Scientist: The target is a NUDIX domain-containing protein from Bacteroidales.

Its sequence is: MEPLVVKICEGWLQSGEHRLVAIMARYRGGWIWVMNRNRSTWELPGGHIETGEEPDETASRELFEETGALDFSMVPLFDYTIQQGSARSDCRMFYAAVTKLGALPQSEIQKIGMFDSPPDELTYEGVQLQLFEAALGYVSES

The starting minibinder is: MEIQNASIRRNSDGEIAALIVSTDGELDVDGDDDDVSTDLPPNVDDDDPTDLFDAFLEAVGDISREELRRFLIRLSKRPFER

Co-folded model of the target and the binder:
């Protein structure tokens, strides 16, 4: 299996080319991680940008769909790229401050956790930790 | 979707490190000795949706509300740093 390589971008990538979003979501002081029904590992909320969506629309939709979040702020932090072999995806990382979680909608999520720090069982552990640590740096400097 | 189970993960110091809710009903996984799981009532009321973790706090019978309150207070006081 070819390794995934993540690069945090210094500036924003060209509009209209993003394929994925990821969200560092804080709720009651903890960090929200999700587990897809088909996995036994945790990952940040997020997903694919659908046709006609801007990245912030996707981030809000995915956060609701995967966690049930009803009231939250959503701000972009940075762009990043994911490379695996010749495949490249342009991505955007968000921070969300969640103030209300509701019922979980129908989704592919089997578990939701509120963690004091990243869990041990991460999907693509190096990638998820790198993104989380970078996002912490961004929100800490503001 | 209905919550079927909730559990607590503890760190090596025995303090709560995570609250976990599940839609599948099987959350009793092997972990540290202090892992606890409990069943939550289903949330079926769309007119008054229950916060996922508030439902957990209401249903938990094996840990004190004070311990959970201390966990939440500890998290709220942490800076954004690690």
């Amino acid at each position: 299996m070819e390794p995934l390589v993540v690069k945090i971008c210094e500036g924003w990538l060209q509009s209209g080319e993003h394929r994925l979003v990821a969200i560092m979501a804080r709720y009651r002081g903890g960090w929200i991680w999700v587990m897809n029904r088909n996995r036994s590992t945790w990952e940040l909320p997020g997903g694919h940008i659908e046709t006609g969506e801007e990245p912030d629309e996707t981030a809000s939709r995915e956060l609701f769909e995967e966690t049930g979040a009803l009231d939250f702020s959503m701000v972009p932090l940075f762009d990043y790229t994911i490379q695996q072999g010749s495949a490249r995806s342009d991505c955007r990382m968000f921070y969300a401050a969640v103030t209300k979680l509701g019922a979980l909608p129908q989704s592919e999520i089997q578990k939701i956790g509120m963690f004091d720090s990243p869990p041990d069982e991460l999907t693509y552990e190096g990638v998820q930790l790198q993104l989380f640590e970078a996002a912490l740096g961004y929100v800490s400097e503001s | 979707m209905e919550i079927q189970n909730a559990s607590i993960r503890r760190n090596s110091d025995g303090e709560i490190a995570a609250l976990i809710v599940s839609t599948d009903g099987e959350l009793d996984v092997d972990g540290d000795d202090d892992d606890v799981s409990t069943d939550l009532p289903p949330n079926v009321d769309d007119d008054d949706p229950t916060d996922l973790f508030d439902a957990f706090l209401e249903a938990v019978g094996d840990i004190s509300r004070e311990e959970l309150r201390r966990f939440l207070i500890r998290l709220s006081k942490r800076p954004f740093e690690r």

Colleague: All structures and binding changes here are computed predictions, not experimental observations.

Scientist: What does L72R do to the binder?

Colleague: Leu72, in the second helix, grazes the target's Arg28 and Met114. The mutant ranks far lower than the starting design, which remains our reference, the best design so far. No reliable binding arrangement emerges, possibly because the new positive charge sits poorly beside Arg28.

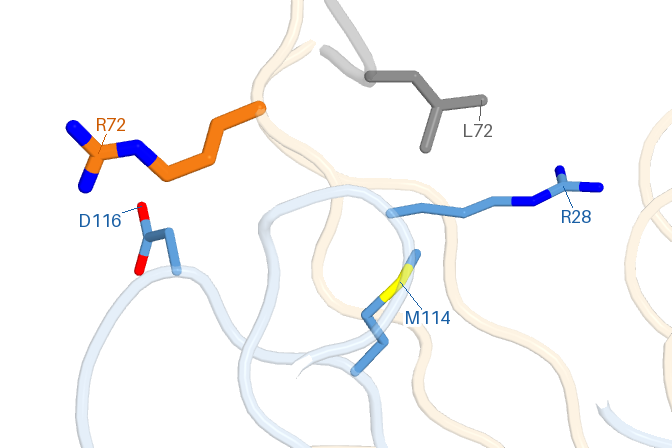
L72R overlaid on the reference near target Arg28, Met114 and Asp116, with the old side chain gray, the new one orange and target residues blue. The close-ups each come from a single predicted structure, whose polar contacts are dashed; the description keeps to bonds found in a majority of the models.

Scientist: And T50N?

Colleague: The binder's loop residue Thr50 lightly brushes target Leu101, Gly102 and Ala103. The substitution is predicted to be harmless but brings no clear gain, so the reference stays. Asparagine keeps the same faint contacts, suggesting that either small polar side chain serves here.

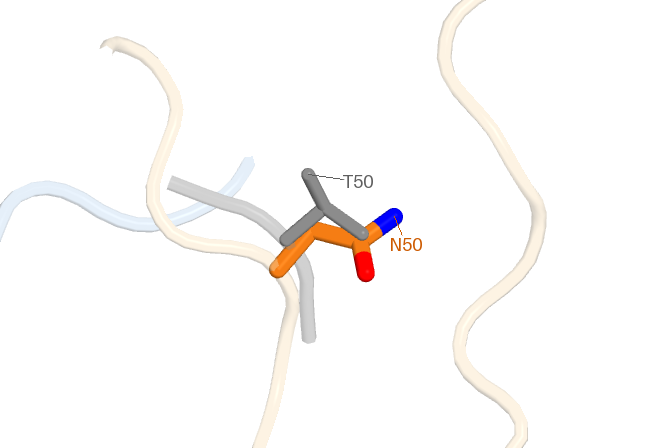
T50N in a binder loop.

Scientist: What about A17M, L57H, S76G and R82E together?

Colleague: Binder Ala17 shares a backbone hydrogen bond with target Asp116. Leu57 and Ser76 skim the target's Arg28, the serine also Gly29, and Arg82 forms a salt bridge with target Glu133. This mutant comes out behind in the prediction. Met17 keeps the backbone bond and rests against target Phe115, but the other three make no lasting contact. Losing the salt bridge may contribute, though no substitution is isolated.

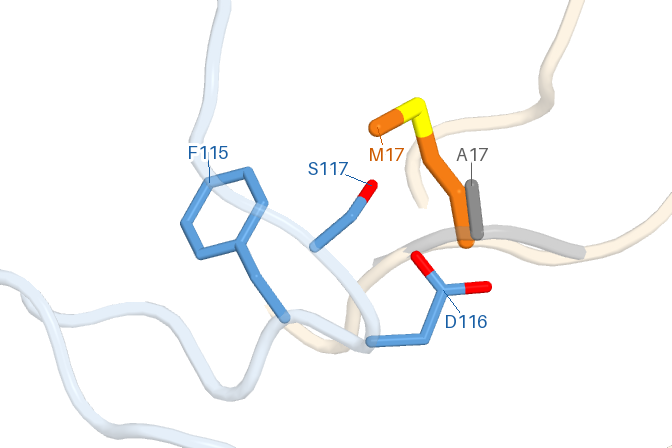
A17M with target Phe115, Asp116 and Ser117.

Scientist: How does I16N fare?

Colleague: Ile16, in the loop before the binder's second strand, only just reaches target Asp116. Asparagine is predicted to destabilize the complex severely, leaving no dependable placement. That faint contact doesn't explain the result; perhaps isoleucine supports the binder's own fold.

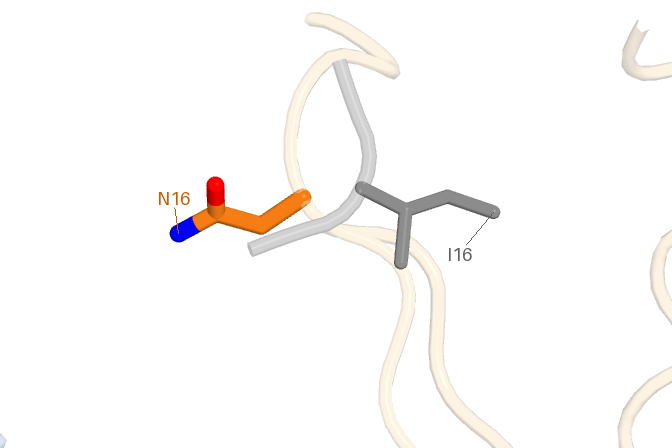
I16N overlaid on the reference.

Scientist: What happens with N43E?

Colleague: Asn43 lies in a binder loop, in glancing contact with target Ala103. The mutant ranks about level with the reference and isn't kept. Glutamate finds no steady partner, so this position probably contributes little to the interface.

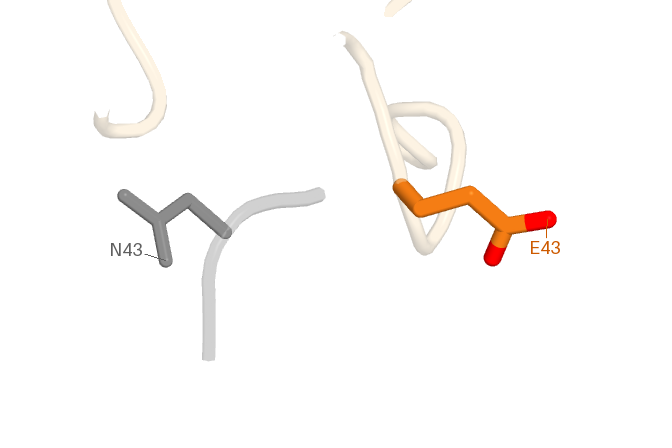
N43E, with the earlier binder overlaid on the mutant.

Scientist: Suppose we combine T23A, D46P, L75A and P79L.

Colleague: Binder Thr23 hydrogen bonds to the target's Arg37 and the backbone of Ile109 and Gln110, while Asp46, in another loop, has no regular partner. In the second helix, Leu75 lies against target Gly29 and Asp116, and Pro79 grazes target Arg26. The combination is predicted to stabilize the complex and becomes the reference, with all four substitutions carried forward.

The binder shifts position. Ala23 keeps the backbone pairing with Gln110 but loses threonine's other bonds, and Pro46 remains unengaged. Ala75 still meets Asp116 and gains a hydrogen bond from its backbone to target Trp31. Leu79 nestles against the target's Arg26, Trp31, Leu136 and Val139. Covering that largely hydrophobic patch and removing a proline from a helix are plausible benefits, but the credit can't be divided.

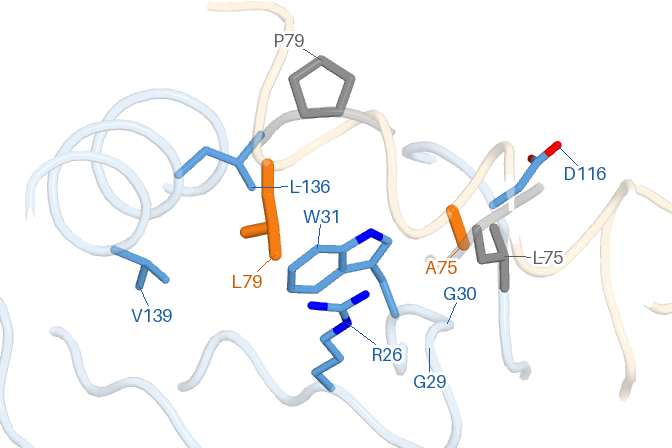
L75A and P79L near target Arg26, Trp31, Asp116, Leu136 and Val139, with the earlier binder overlaid.

Scientist: From that reference, what do L19K, D48E, F71Y and L72Q do?

Colleague: Binder Leu19 meets target Met114 through both backbone pairing and packing, and Asp48 forms a salt bridge with target Lys100. Phe71 covers the target's Met114, Phe115 and Asp116, while Leu72 brushes its Arg28 and Gly29. The set is predicted to be very harmful, with no convincing complex. Making three hydrophobic side chains more polar may undo the packing around Met114, though their separate effects are unknown.

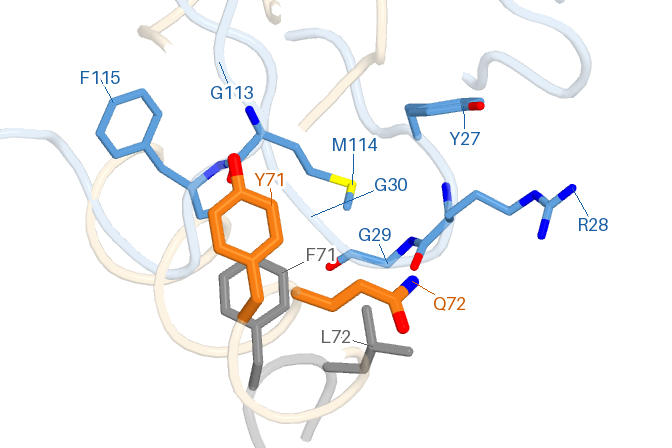
F71Y and L72Q overlaid on the reference near target Tyr27, Arg28, Met114 and Phe115.

Scientist: And V21G?

Colleague: Val21, in the binder's second strand, pairs its backbone with target Ile112. Glycine is expected to reduce affinity. The pairing survives, but binder Gln4 loses its hold on target Leu104, and binder Asp48 its salt bridge. Valine favors a strand conformation, so flexible glycine may loosen the binder's seating.

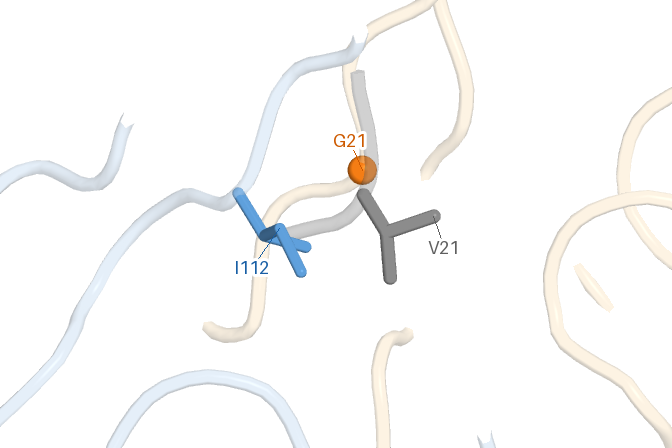
V21G beside target Ile112.

Scientist: What about L27E, F71H, R78L and L79F?

Colleague: Binder Leu27 has no persistent target contact, Phe71 covers the target stretch from Met114 to Asp116, Arg78 leans on target Ser117 and Leu136, and Leu79 occupies the patch around target Trp31. This mutant comes out far behind in the prediction and can't be placed reliably. Histidine may be too polar at 71, or phenylalanine too bulky at 79, but no single substitution can be blamed.

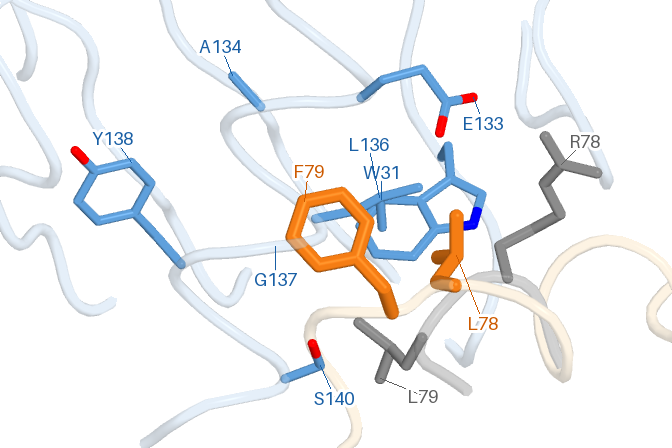
L79F and R78L overlaid on the reference near target Trp31, Glu133, Leu136 and Ser140.

Scientist: How does I16K compare?

Colleague: Binder Ile16 still makes only marginal contact with target Asp116. Lysine ranks far lower, with no trustworthy bound structure. Both a neutral polar residue and a charged one fare badly here, which suggests that the binder needs isoleucine's hydrophobic bulk to hold its shape.

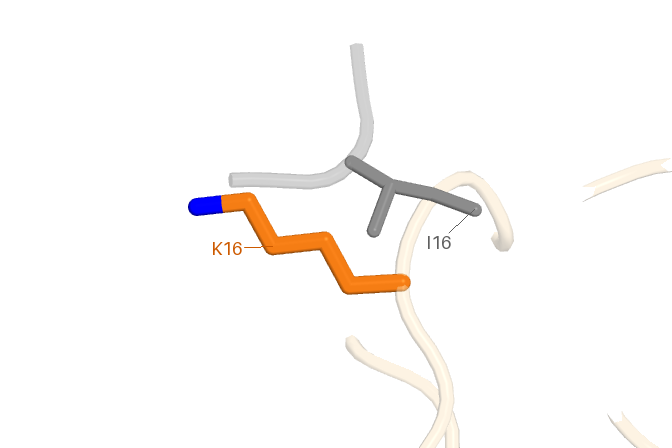
I16K overlaid on the reference.

Scientist: What comes of A17G, D48E, R78K and L79M?

Colleague: Binder Ala17 pairs with the backbone of target Asp116, and Asp48 with the charge of target Lys100. Arg78 touches the target's Ser117 and Leu136, and Leu79 its Trp31 patch. Together the substitutions are predicted to destabilize the complex. Gly17 retains the backbone bond, but Glu48 loses the salt bridge, Lys78 hardly reaches the target, and Met79 keeps only target Arg26. Binder Phe71 also slips off target Met114 and Phe115. Thinner hydrophobic packing is a likely cause, without one clear culprit.

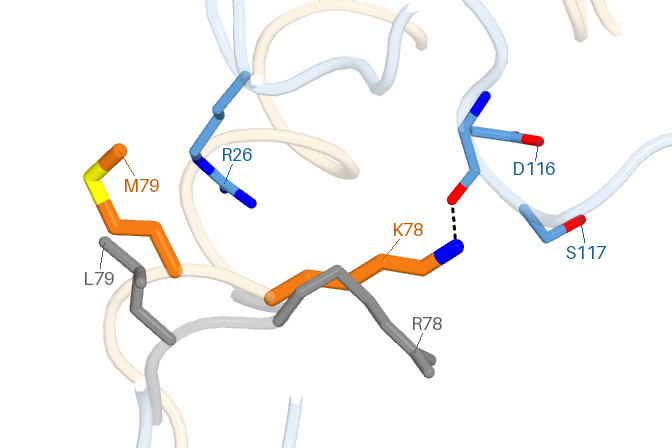
L79M and R78K near target Arg26, Asp116 and Ser117, with the earlier binder overlaid.

Scientist: And L19P, L27A, L52Y and S76T?

Colleague: Binder Leu19 and Leu52 pair backbones with target Met114 and Leu101, respectively, and rest against them. Ser76 hydrogen bonds to target Arg26, and Leu27 has no steady partner. The mutant is expected to reduce affinity sharply, and its placement is uncertain. Proline lacks the amide hydrogen used in strand pairing, making L19P a suspect, though tyrosine could also crowd position 52.

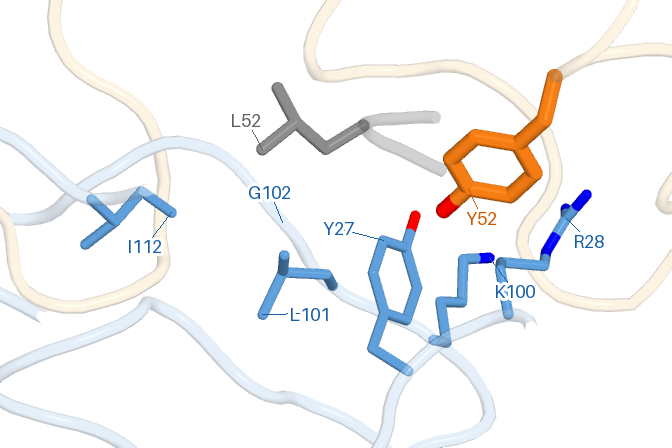
L52Y overlaid on the reference near target Tyr27, Lys100, Leu101 and Ile112.

Scientist: What does A18F do?

Colleague: Ala18, in the binder's second strand, sits against target Phe115. Phenylalanine is predicted to be very harmful, yielding no credible bound arrangement. A space that suits a methyl group probably can't hold an aromatic ring without disturbing the paired strands.

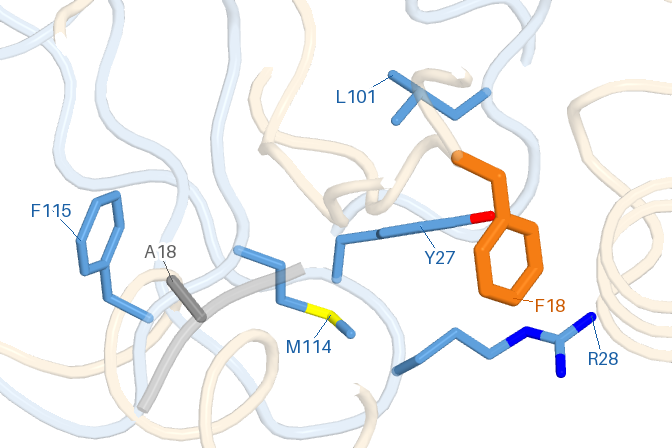
A18F overlaid on the reference near target Tyr27, Arg28, Met114 and Phe115.

Scientist: How about P49D?

Colleague: Pro49, in a binder loop, contacts target Leu70, and its backbone hydrogen bonds to target Lys100. The mutant ranks lower. Asp49 keeps that bond and forms a salt bridge with Lys100, but the Leu70 contact disappears and binder Asp48 loses its own bridge to the lysine. It seems to swap one charge pair for another while giving up proline's packing and rigidity.

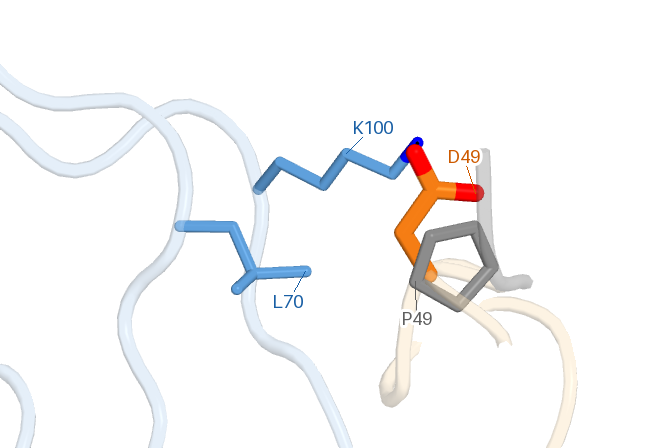
P49D with target Leu70 and Lys100.

Scientist: And D51W?

Colleague: Asp51, in the same binder loop, hydrogen bonds to the target's Tyr27 and Leu101 backbone, forms a salt bridge with its Arg28 and lies against its Lys100. Tryptophan is predicted to destabilize the complex greatly, and no well-defined binding mode remains. A large neutral ring presumably can't replace a compact carboxylate in that polar network.

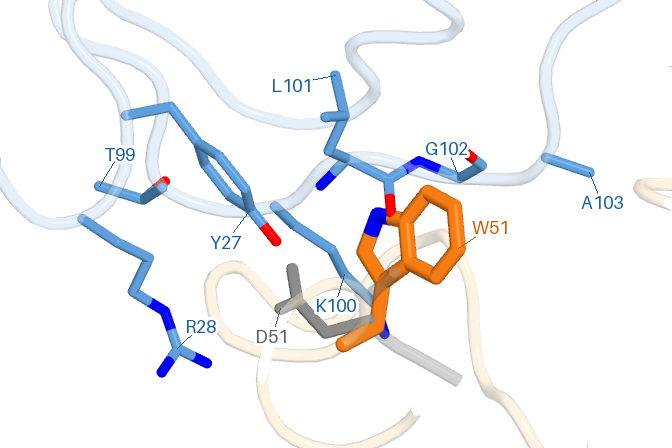
D51W overlaid on the reference near target Tyr27, Arg28, Lys100 and Leu101.

Scientist: What about R78L by itself?

Colleague: Arg78, in the binder's second helix, rests on target Ser117 and Leu136. Leucine is expected to enhance affinity, and this mutant becomes the reference. Leu78 fits against the target's Trp31, Phe132 and Leu136, and binder Arg82 gains contact with target Ser140. A nonpolar side chain probably suits this patch better than charged arginine or lysine. The earlier mutant containing R78L therefore likely suffered from its other substitutions, or from their combination with it.

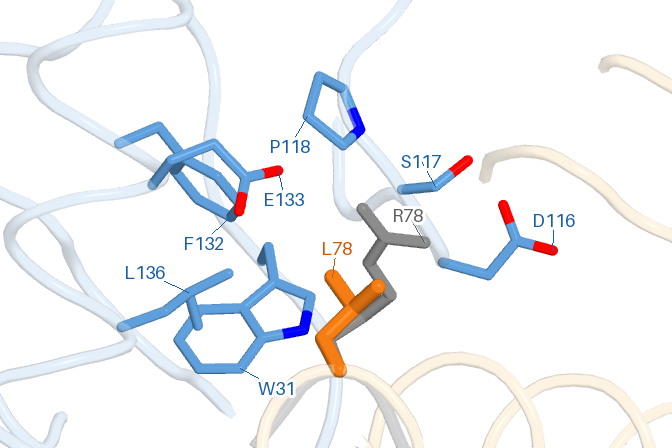
R78L with target Trp31, Ser117, Phe132 and Leu136.

Scientist: What does E81D change?

Colleague: Glu81, near the binder's C terminus, has no stable contact with the target. The mutant comes out about even in the prediction, so the reference stands. Aspartate also finds no partner, and binder Arg82 loses its contact with target Ser140 at little apparent cost.

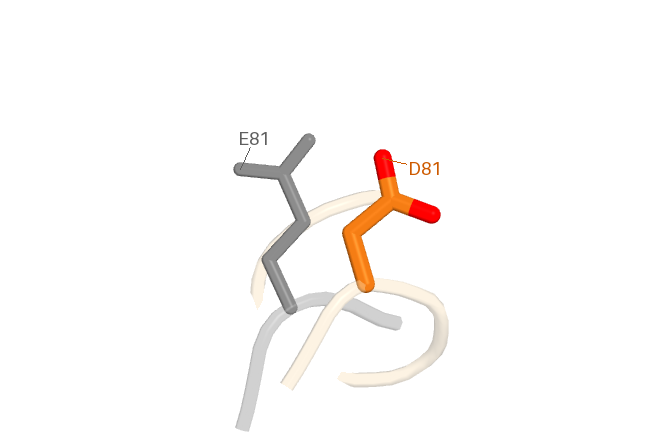
E81D in a binder loop.

Scientist: Which design is best overall?

Colleague: The one carrying T23A, D46P, L75A, R78L and P79L. It ranks far higher than the start, and its interface is predicted with confidence.

Its sequence is: MEIQNASIRRNSDGEIAALIVSADGELDVDGDDDDVSTDLPPNVDPDDPTDLFDAFLEAVGDISREELRRFLIRASKLLFER

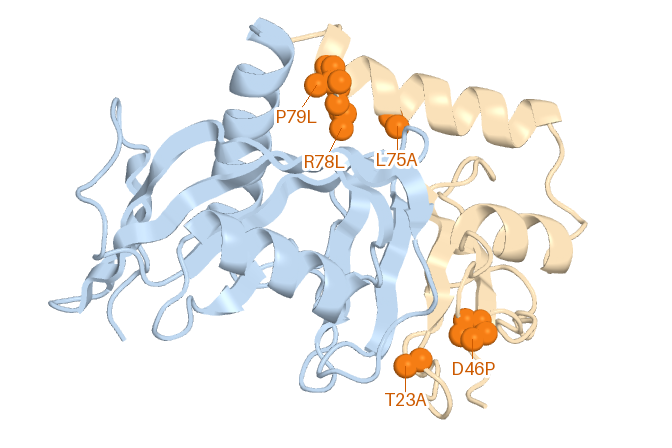
The final complex, with the target pale blue, the binder pale orange and side chains that differ from the start as orange spheres.

Scientist: So what does this target want from a binder?

Colleague: The predictions favor backbone pairing from binder positions 17, 19, 21 and 23 to target Asp116, Met114, Ile112 and Gln110. Along that stretch they prefer hydrophobic Ile16, small Ala18 and strand-forming Val21. Binder Leu19 and Phe71 cover target Met114, although evidence for their importance comes from combined substitutions.

They also favor acidic binder residues facing target Arg28 and Lys100, notably Asp51, accompanied by Asp48 and Asp54, with Pro49 against target Leu70. From the second helix, they favor leucines at 78 and 79 over the target's Trp31, Phe132, Leu136 and Val139.

In the binder, they argue against polar residues at 16, bulky rings at 18 or 51, glycine at 21, aspartate at 49, arginine at 72 and probably proline within the pairing strand. The polar swaps at 43, 50 and 81 make little predicted difference.